User: The target is the BRCT domain of human microcephalin: MAAPILKDVVAYVEVWSSNGTENYSKTFTTQLVDMGAKVSKTFNKQVTHVIFKDGYQSTWDKAQKRGVKLVSVLWVEKCRTAGAHIDESLFPA
The starting antibody Fv, numbered sequentially along each chain, is: VH: QVQLVQSGAEVKKPGSSVKVSCKASGYIFRRYDLSWVRQAPGQGLEYLGIIYLMEGETNYNEKFKGRVTITADKSTSTAYMELSSLRSEDTAVYYCARDDTGGDGGSYGLDVWGQGTMVTVSS VL: DVVMTQSPLSLPVTLGQPASISCRSSQSLLDDDDDNLLYWFQQRPGQSPRRLIYKGEPDDSGVPDRFSGSGSGTDFTLKISRVEAEDVGVYYCMQSLKFPYTFGQGTKLEIK

The two are predicted to dock like this:
Amino acid sequence: MAAPILKDVVAYVEVWSSNGTENYSKTFTTQLVDMGAKVSKTFNKQVTHVIFKDGYQSTWDKAQKRGVKLVSVLWVEKCRTAGAHIDESLFPA
Amino acid sequence: QVQLVQSGAEVKKPGSSVKVSCKASGYIFRRYDLSWVRQAPGQGLEYLGIIYLMEGETNYNEKFKGRVTITADKSTSTAYMELSSLRSEDTAVYYCARDDTGGDGGSYGLDVWGQGTMVTVSS
Amino acid sequence: DVVMTQSPLSLPVTLGQPASISCRSSQSLLDDDDDNLLYWFQQRPGQSPRRLIYKGEPDDSGVPDRFSGSGSGTDFTLKISRVEAEDVGVYYCMQSLKFPYTFGQGTKLEIK
């Protein structure tokens, strides 16, 4: 079995459709867990990464204030396809 | 500039309903929530409820359950609060206030308030 | 519902002197991030409430430095280091940890 490429990641996922009617967070949660990340249901102090699309403004502001990695859904996909922990700065939210 | 502008004062008879509007500007409406608070003359603040604009869900203070309805029209960036079966003790200034409950369930504490709408219930 | 109890309910102060308002909650207001979900609002006569304190810190939106918040858990204090005439009004604490949000009774600050 390949080593878990995101084993030190504690993710919080807030991914919505642009019109706010659909919540895609579960799909990305599954992918992150499959890569060895822990996924938190709350944006607590243990969170190292926020996967963000069209979520709450408070989530964005809190991530910026704490200096947590605030990444797009493309970061998750690129990690999965590359089988490696991709530099977060390449895929900002 | 972030702003909440409410509809004008209302005079209502007991047993009727009132619907107060709250128009938002200066921010992305669907990315925040909107709460309603009232204040009877000479009294303190009382929380009515909230609409979670991302999900379209509402939550109401049990004290007003069955009489309060909060709705929104995202296309006009406007929220509404309707209070039915009005009584004289519902005479108050009604405020809308911007909230953000985020993913952790906490509030950012009603950071922007509307100017208030006086609702007077009298025979 | 979380009960918020303010004291005093009426606070006459002399211009230039400090003022202190207490707020007690019926349960701890600490969230999972050890933030106290406690807020202070100022309502000047005839105006809408204005948030002064956000999670124990002064709001960046033009709140004068003379306002400060302290406390943790269940006991909180709003302090005004030197009261000015413009500080007249009613002050409310509020909690947002548990729905419904609840307010203290209010403290009316007046100049002697």

Advisor: All structures and binding effects here are inferred by computation, not observed in experiments.

User: What does VH R31V do?

Advisor: The modelled interface stays just as poor. Neither Arg31 nor Valine at this position yields a reliable placement on the target, so there are no contacts to compare. The starting design remains the reference.

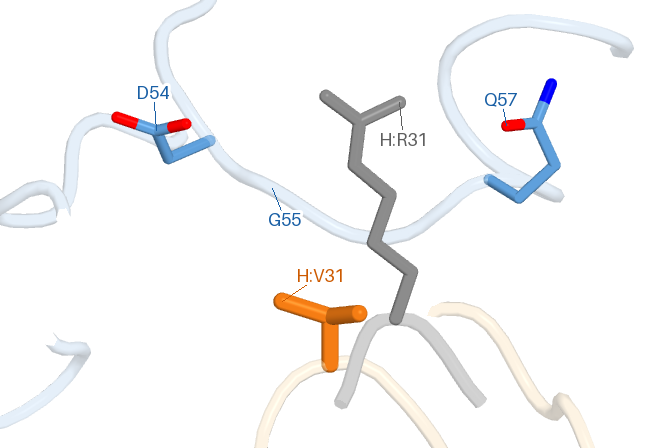
VH R31V near target Asp54, Gly55 and Gln57, with the old side chain gray, the new one orange and target residues blue. Dashes in these pictures mark polar contacts in a single prediction; only those that persist from model to model count as bonds in the text.

User: What about VH M54L/VL Y101R?

Advisor: This mutant is expected to be a stronger binder and becomes the reference. A defined pose emerges, with VH Leu54 in CDR-H2 nestled against target Glu14, Trp16, Gly55 and Tyr56. Leucine plausibly suits this partly aromatic surface. VL Arg101 in CDR-L3 makes no consistent target contact, but it could act indirectly, so neither mutation can take the credit alone.

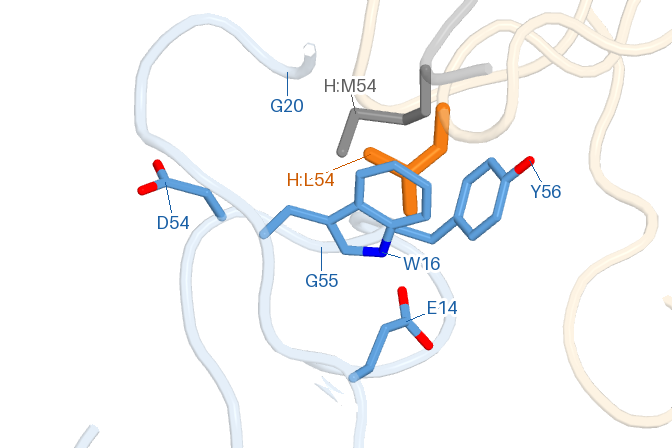
VH M54L with target Glu14, Trp16, Gly20, Asp54, Gly55 and Tyr56.

User: And VH R31K on that background?

Advisor: The modelled interface is about as good as before, and the reference stays. In CDR-H1, Lys31 keeps arginine's backbone-to-backbone hydrogen bond with target Gln57, while the salt bridge to target Asp54 becomes simple packing. A new salt bridge between VH Asp104 and target Lys65 may offset this and other lost contacts.

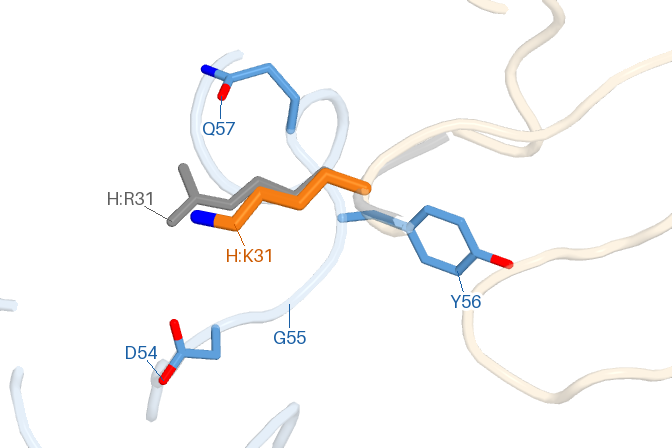
VH R31K beside target Asp54, Gly55, Tyr56 and Gln57.

User: How does VH D33F fare?

Advisor: The modelled interface improves greatly, making this the new reference. Asp33 in CDR-H1 both lies against target Tyr56 and hydrogen-bonds to it; Phe33 keeps only the packing. An aromatic neighbour probably suits the tyrosine better than a carboxylate, which is costly to shield from water. Elsewhere, VH Asp104 gains a salt bridge to target Arg66, although hydrogen bonds to target Asp54 and Ser58 disappear.

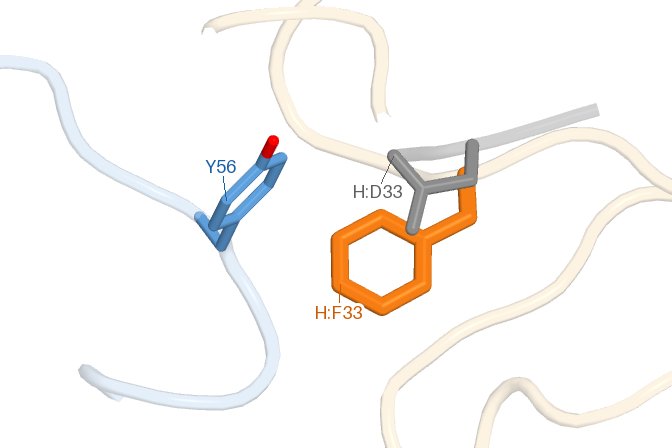
VH D33F next to target Tyr56.

User: With VH Phe33 in place, what does VH R31K do?

Advisor: Predicted binding is essentially unchanged, so Arg31 stays. Both residues hold target Gln57 through the backbone, which needs no particular side chain. VH Asp100 gains a backbone hydrogen bond to target Ser58, while VH Asp104 loses its salt bridge to target Arg66.

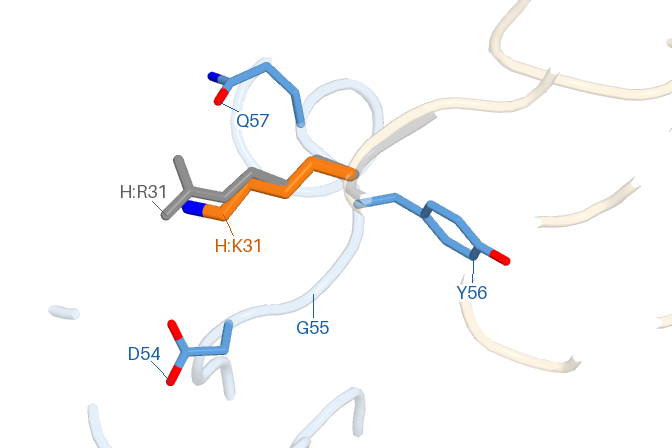
VH R31K with the target stretch from Asp54 to Gln57.

User: What happens with VH D99N/D100G?

Advisor: It is expected to be a weaker binder, though with some doubt, and is not kept. In CDR-H3, neither Asp99 nor Asn99 steadily touches the target, while Gly100 gives up Asp100's contact with target Ser58. VH Thr101 picks up target Gln57, Ser58 and Asp61, but VH Asp104 loses its salt bridges to target Lys62 and Arg66, and VH Tyr108 leaves target Gln57. The loop may be rearranging, though either mutation could be responsible.

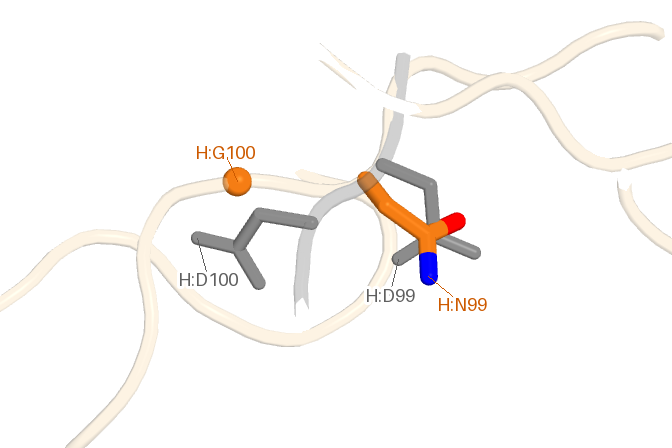
VH D99N/D100G, with the old binder overlaid on the new pose and no target residue close enough to draw.

User: And VH R31L/VL D32Q?

Advisor: The modelled interface deteriorates sharply, so the reference stands. The local contacts do not explain it: VH Leu31 retains the backbone bond to target Gln57, and VL Gln32 in CDR-L1 meets target Asn44 and forms a backbone hydrogen bond with target Lys45, which Asp32 only grazes. The cost may lie in CDR-H3, where VH Asp104 loses its salt bridges to target Lys62 and Arg66, and VH Asp100 approaches the likewise negative target Asp61. The two mutations' effects cannot be separated.

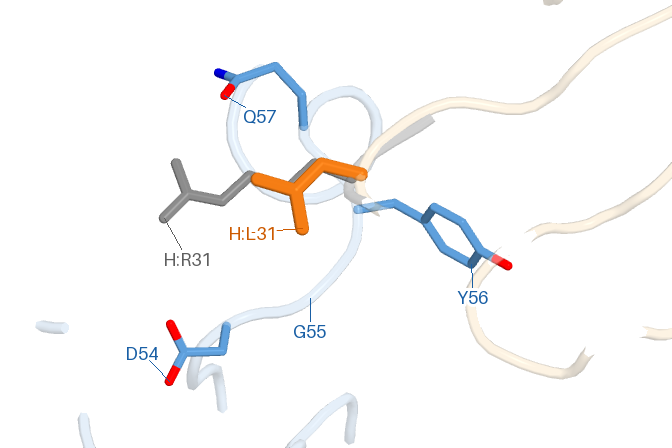
VH R31L alongside target Asp54, Gly55, Tyr56 and Gln57.

User: What comes of VH E55M?

Advisor: This mutant is expected to be a weaker binder and is set aside. Glu55 in CDR-H2 rests against target Trp16 and Tyr56 and hydrogen-bonds to the latter. Met55 still touches Trp16 and has a backbone hydrogen bond to Tyr56, but no longer packs against that tyrosine. VH Asp104 also loses its salt bridge to target Lys62. Glutamate's polar tip seems useful even beside aromatic rings.

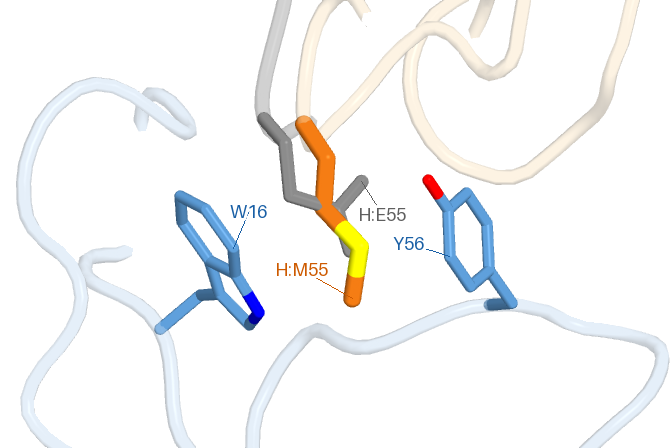
VH E55M with target Trp16 and Tyr56.

User: How about VH Y32V?

Advisor: The modelled interface deteriorates, and Tyr32 is retained. This CDR-H1 tyrosine lies against target Gln57, whereas valine only brushes target Tyr56 and Gln57, probably because it is too short. VH Tyr108 also loses its hydrogen bond to target Asp61, and VH Asp100 comes near that same negative charge.

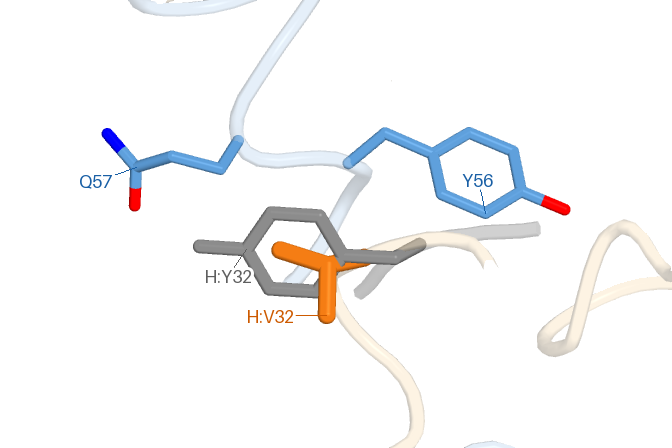
VH Y32V near target Tyr56 and Gln57.

User: What does VH R30F do?

Advisor: It is expected to be a stronger binder and becomes the reference. Arg30 in CDR-H1 hydrogen-bonds to the backbone of target Ser18 and touches target Asn19. Phe30 gives up that bond but covers target Asn19 and Gly20, and VH Leu54 now reaches Gly20 too. Glycine leaves the loop's backbone exposed, which may make a good seat for a flat ring.

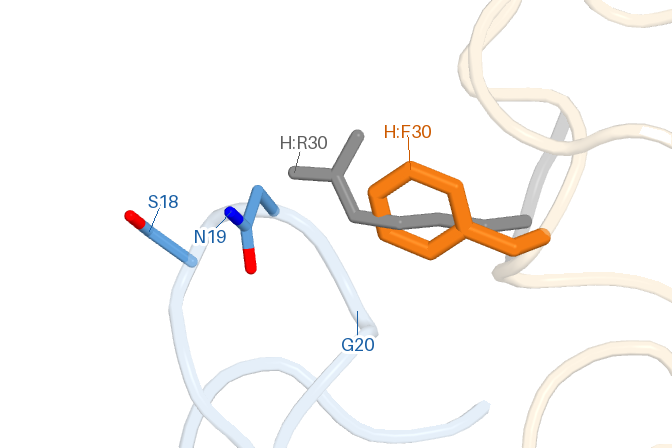
VH R30F beside target Ser18, Asn19 and Gly20.

User: And VH L54W?

Advisor: A far weaker binder is expected, so Leu54 stays. Leucine fits among target Trp16, Gly20, Gly55 and Tyr56, with a backbone hydrogen bond to Tyr56. With tryptophan, the antibody can no longer be placed reliably, suggesting that the indole is too bulky for this space.

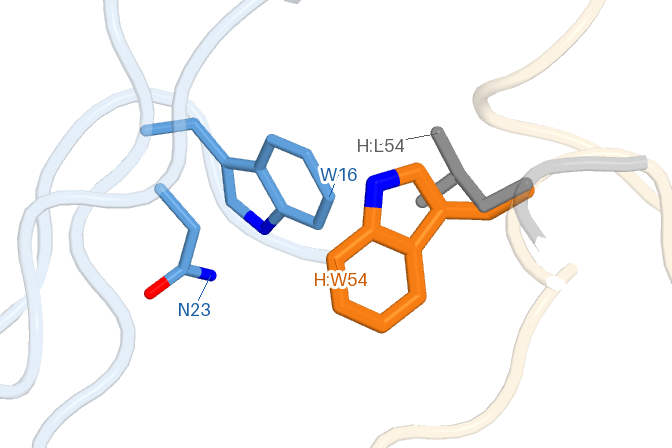
VH L54W with target Trp16 and Asn23, the old binder overlaid on the new pose.

User: What is the effect of VH G105A?

Advisor: The modelled interface holds about level, and the reference is unchanged. Gly105 in CDR-H3 skims target Ser58, Asp61, Lys62 and Lys65. Alanine sits more firmly against the first three, but VH Glu55 loses contact with target Trp16. The methyl group appears tolerated without a net benefit.

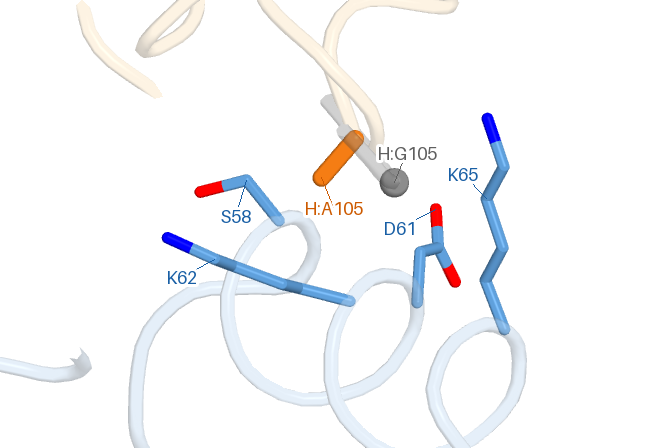
VH G105A among target Ser58, Asp61, Lys62 and Lys65.

User: How does VH R31K behave next to VH Phe30?

Advisor: Expected binding is again about the same, and Arg31 is kept. Lysine preserves the backbone bond with target Gln57 and touches target Asp54 without arginine's salt bridge, so that bridge appears dispensable.

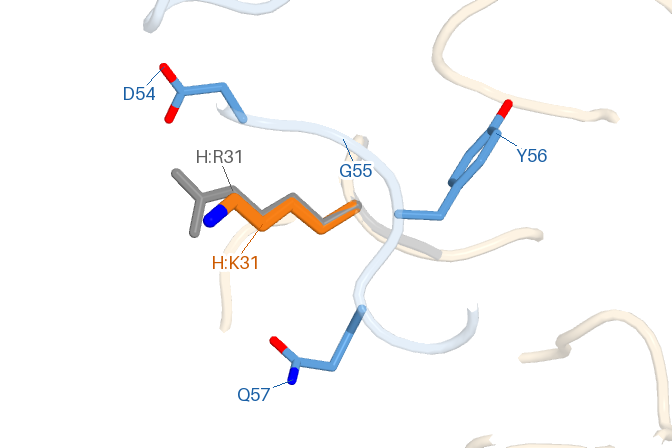
VH R31K shown with target Asp54 through Gln57.

User: What about VH R31K/F33D?

Advisor: The modelled interface deteriorates greatly, and the mutant is dropped. Lys31 keeps the salt bridge to target Asp54, and Asp33 adds a hydrogen bond to target Tyr56, yet VH Leu54 loses its contact with target Gly20 and its backbone bond to Tyr56. Since R31K alone is neutral on this reference, F33D is the likely cause. The extra hydrogen bond seems a poor substitute for the ring.

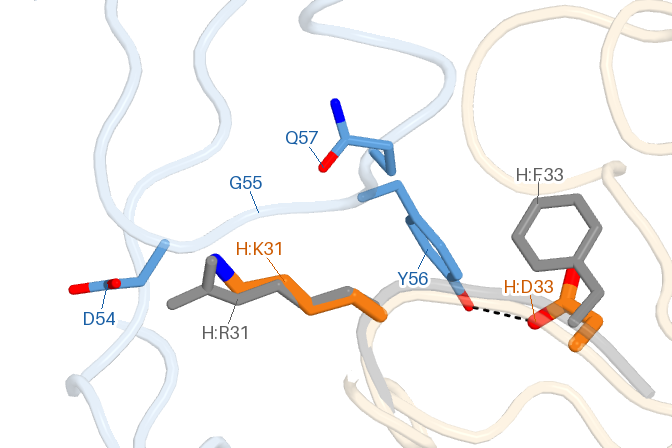
VH R31K/F33D with target Asp54, Gly55, Tyr56 and Gln57.

User: Which design is best overall, and what does this target want?

Advisor: The best carries VH R30F/D33F/M54L and VL Y101R, and is expected to be a far stronger binder than the start: VH: QVQLVQSGAEVKKPGSSVKVSCKASGYIFFRYFLSWVRQAPGQGLEYLGIIYLLEGETNYNEKFKGRVTITADKSTSTAYMELSSLRSEDTAVYYCARDDTGGDGGSYGLDVWGQGTMVTVSS VL: DVVMTQSPLSLPVTLGQPASISCRSSQSLLDDDDDNLLYWFQQRPGQSPRRLIYKGEPDDSGVPDRFSGSGSGTDFTLKISRVEAEDVGVYYCMQSLKFPRTFGQGTKLEIK

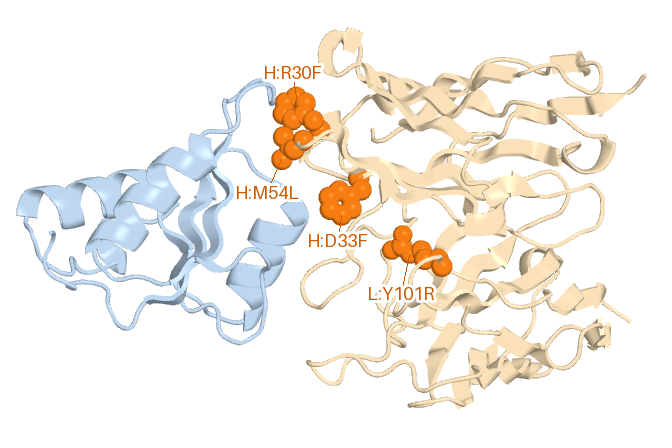
The final complex, with the target pale blue, the binder pale orange and side chains that differ from the start as orange spheres.

The predictions favor close packing by CDR-H1 and CDR-H2. Aromatic rings suit VH 30 over target Asn19 and Gly20, VH 32 against target Gln57 and, above all, VH 33 against target Tyr56. Beside target Trp16 and Tyr56, they favor glutamate at VH 55 and a moderately sized hydrophobe at VH 54, although leucine's gain appears only together with VL Arg101. VH 31 bonds through its backbone and accepts arginine or lysine.

They also favor acidic partners for the target's basic patch: VH Asp104 pairs with target Lys62 and Arg66, VL Asp33 with target Lys45 and Arg66, and VL Asp35 with target Lys65. Nearby, VH Tyr108 hydrogen-bonds to target Asp61. These roles rest on modelled contacts, not on direct mutations.

The predictions argue against aspartate at VH 33, tryptophan at VH 54, valine at VH 32, methionine at VH 55, the VH R31L/VL D32Q pair and probably VH D99N/D100G.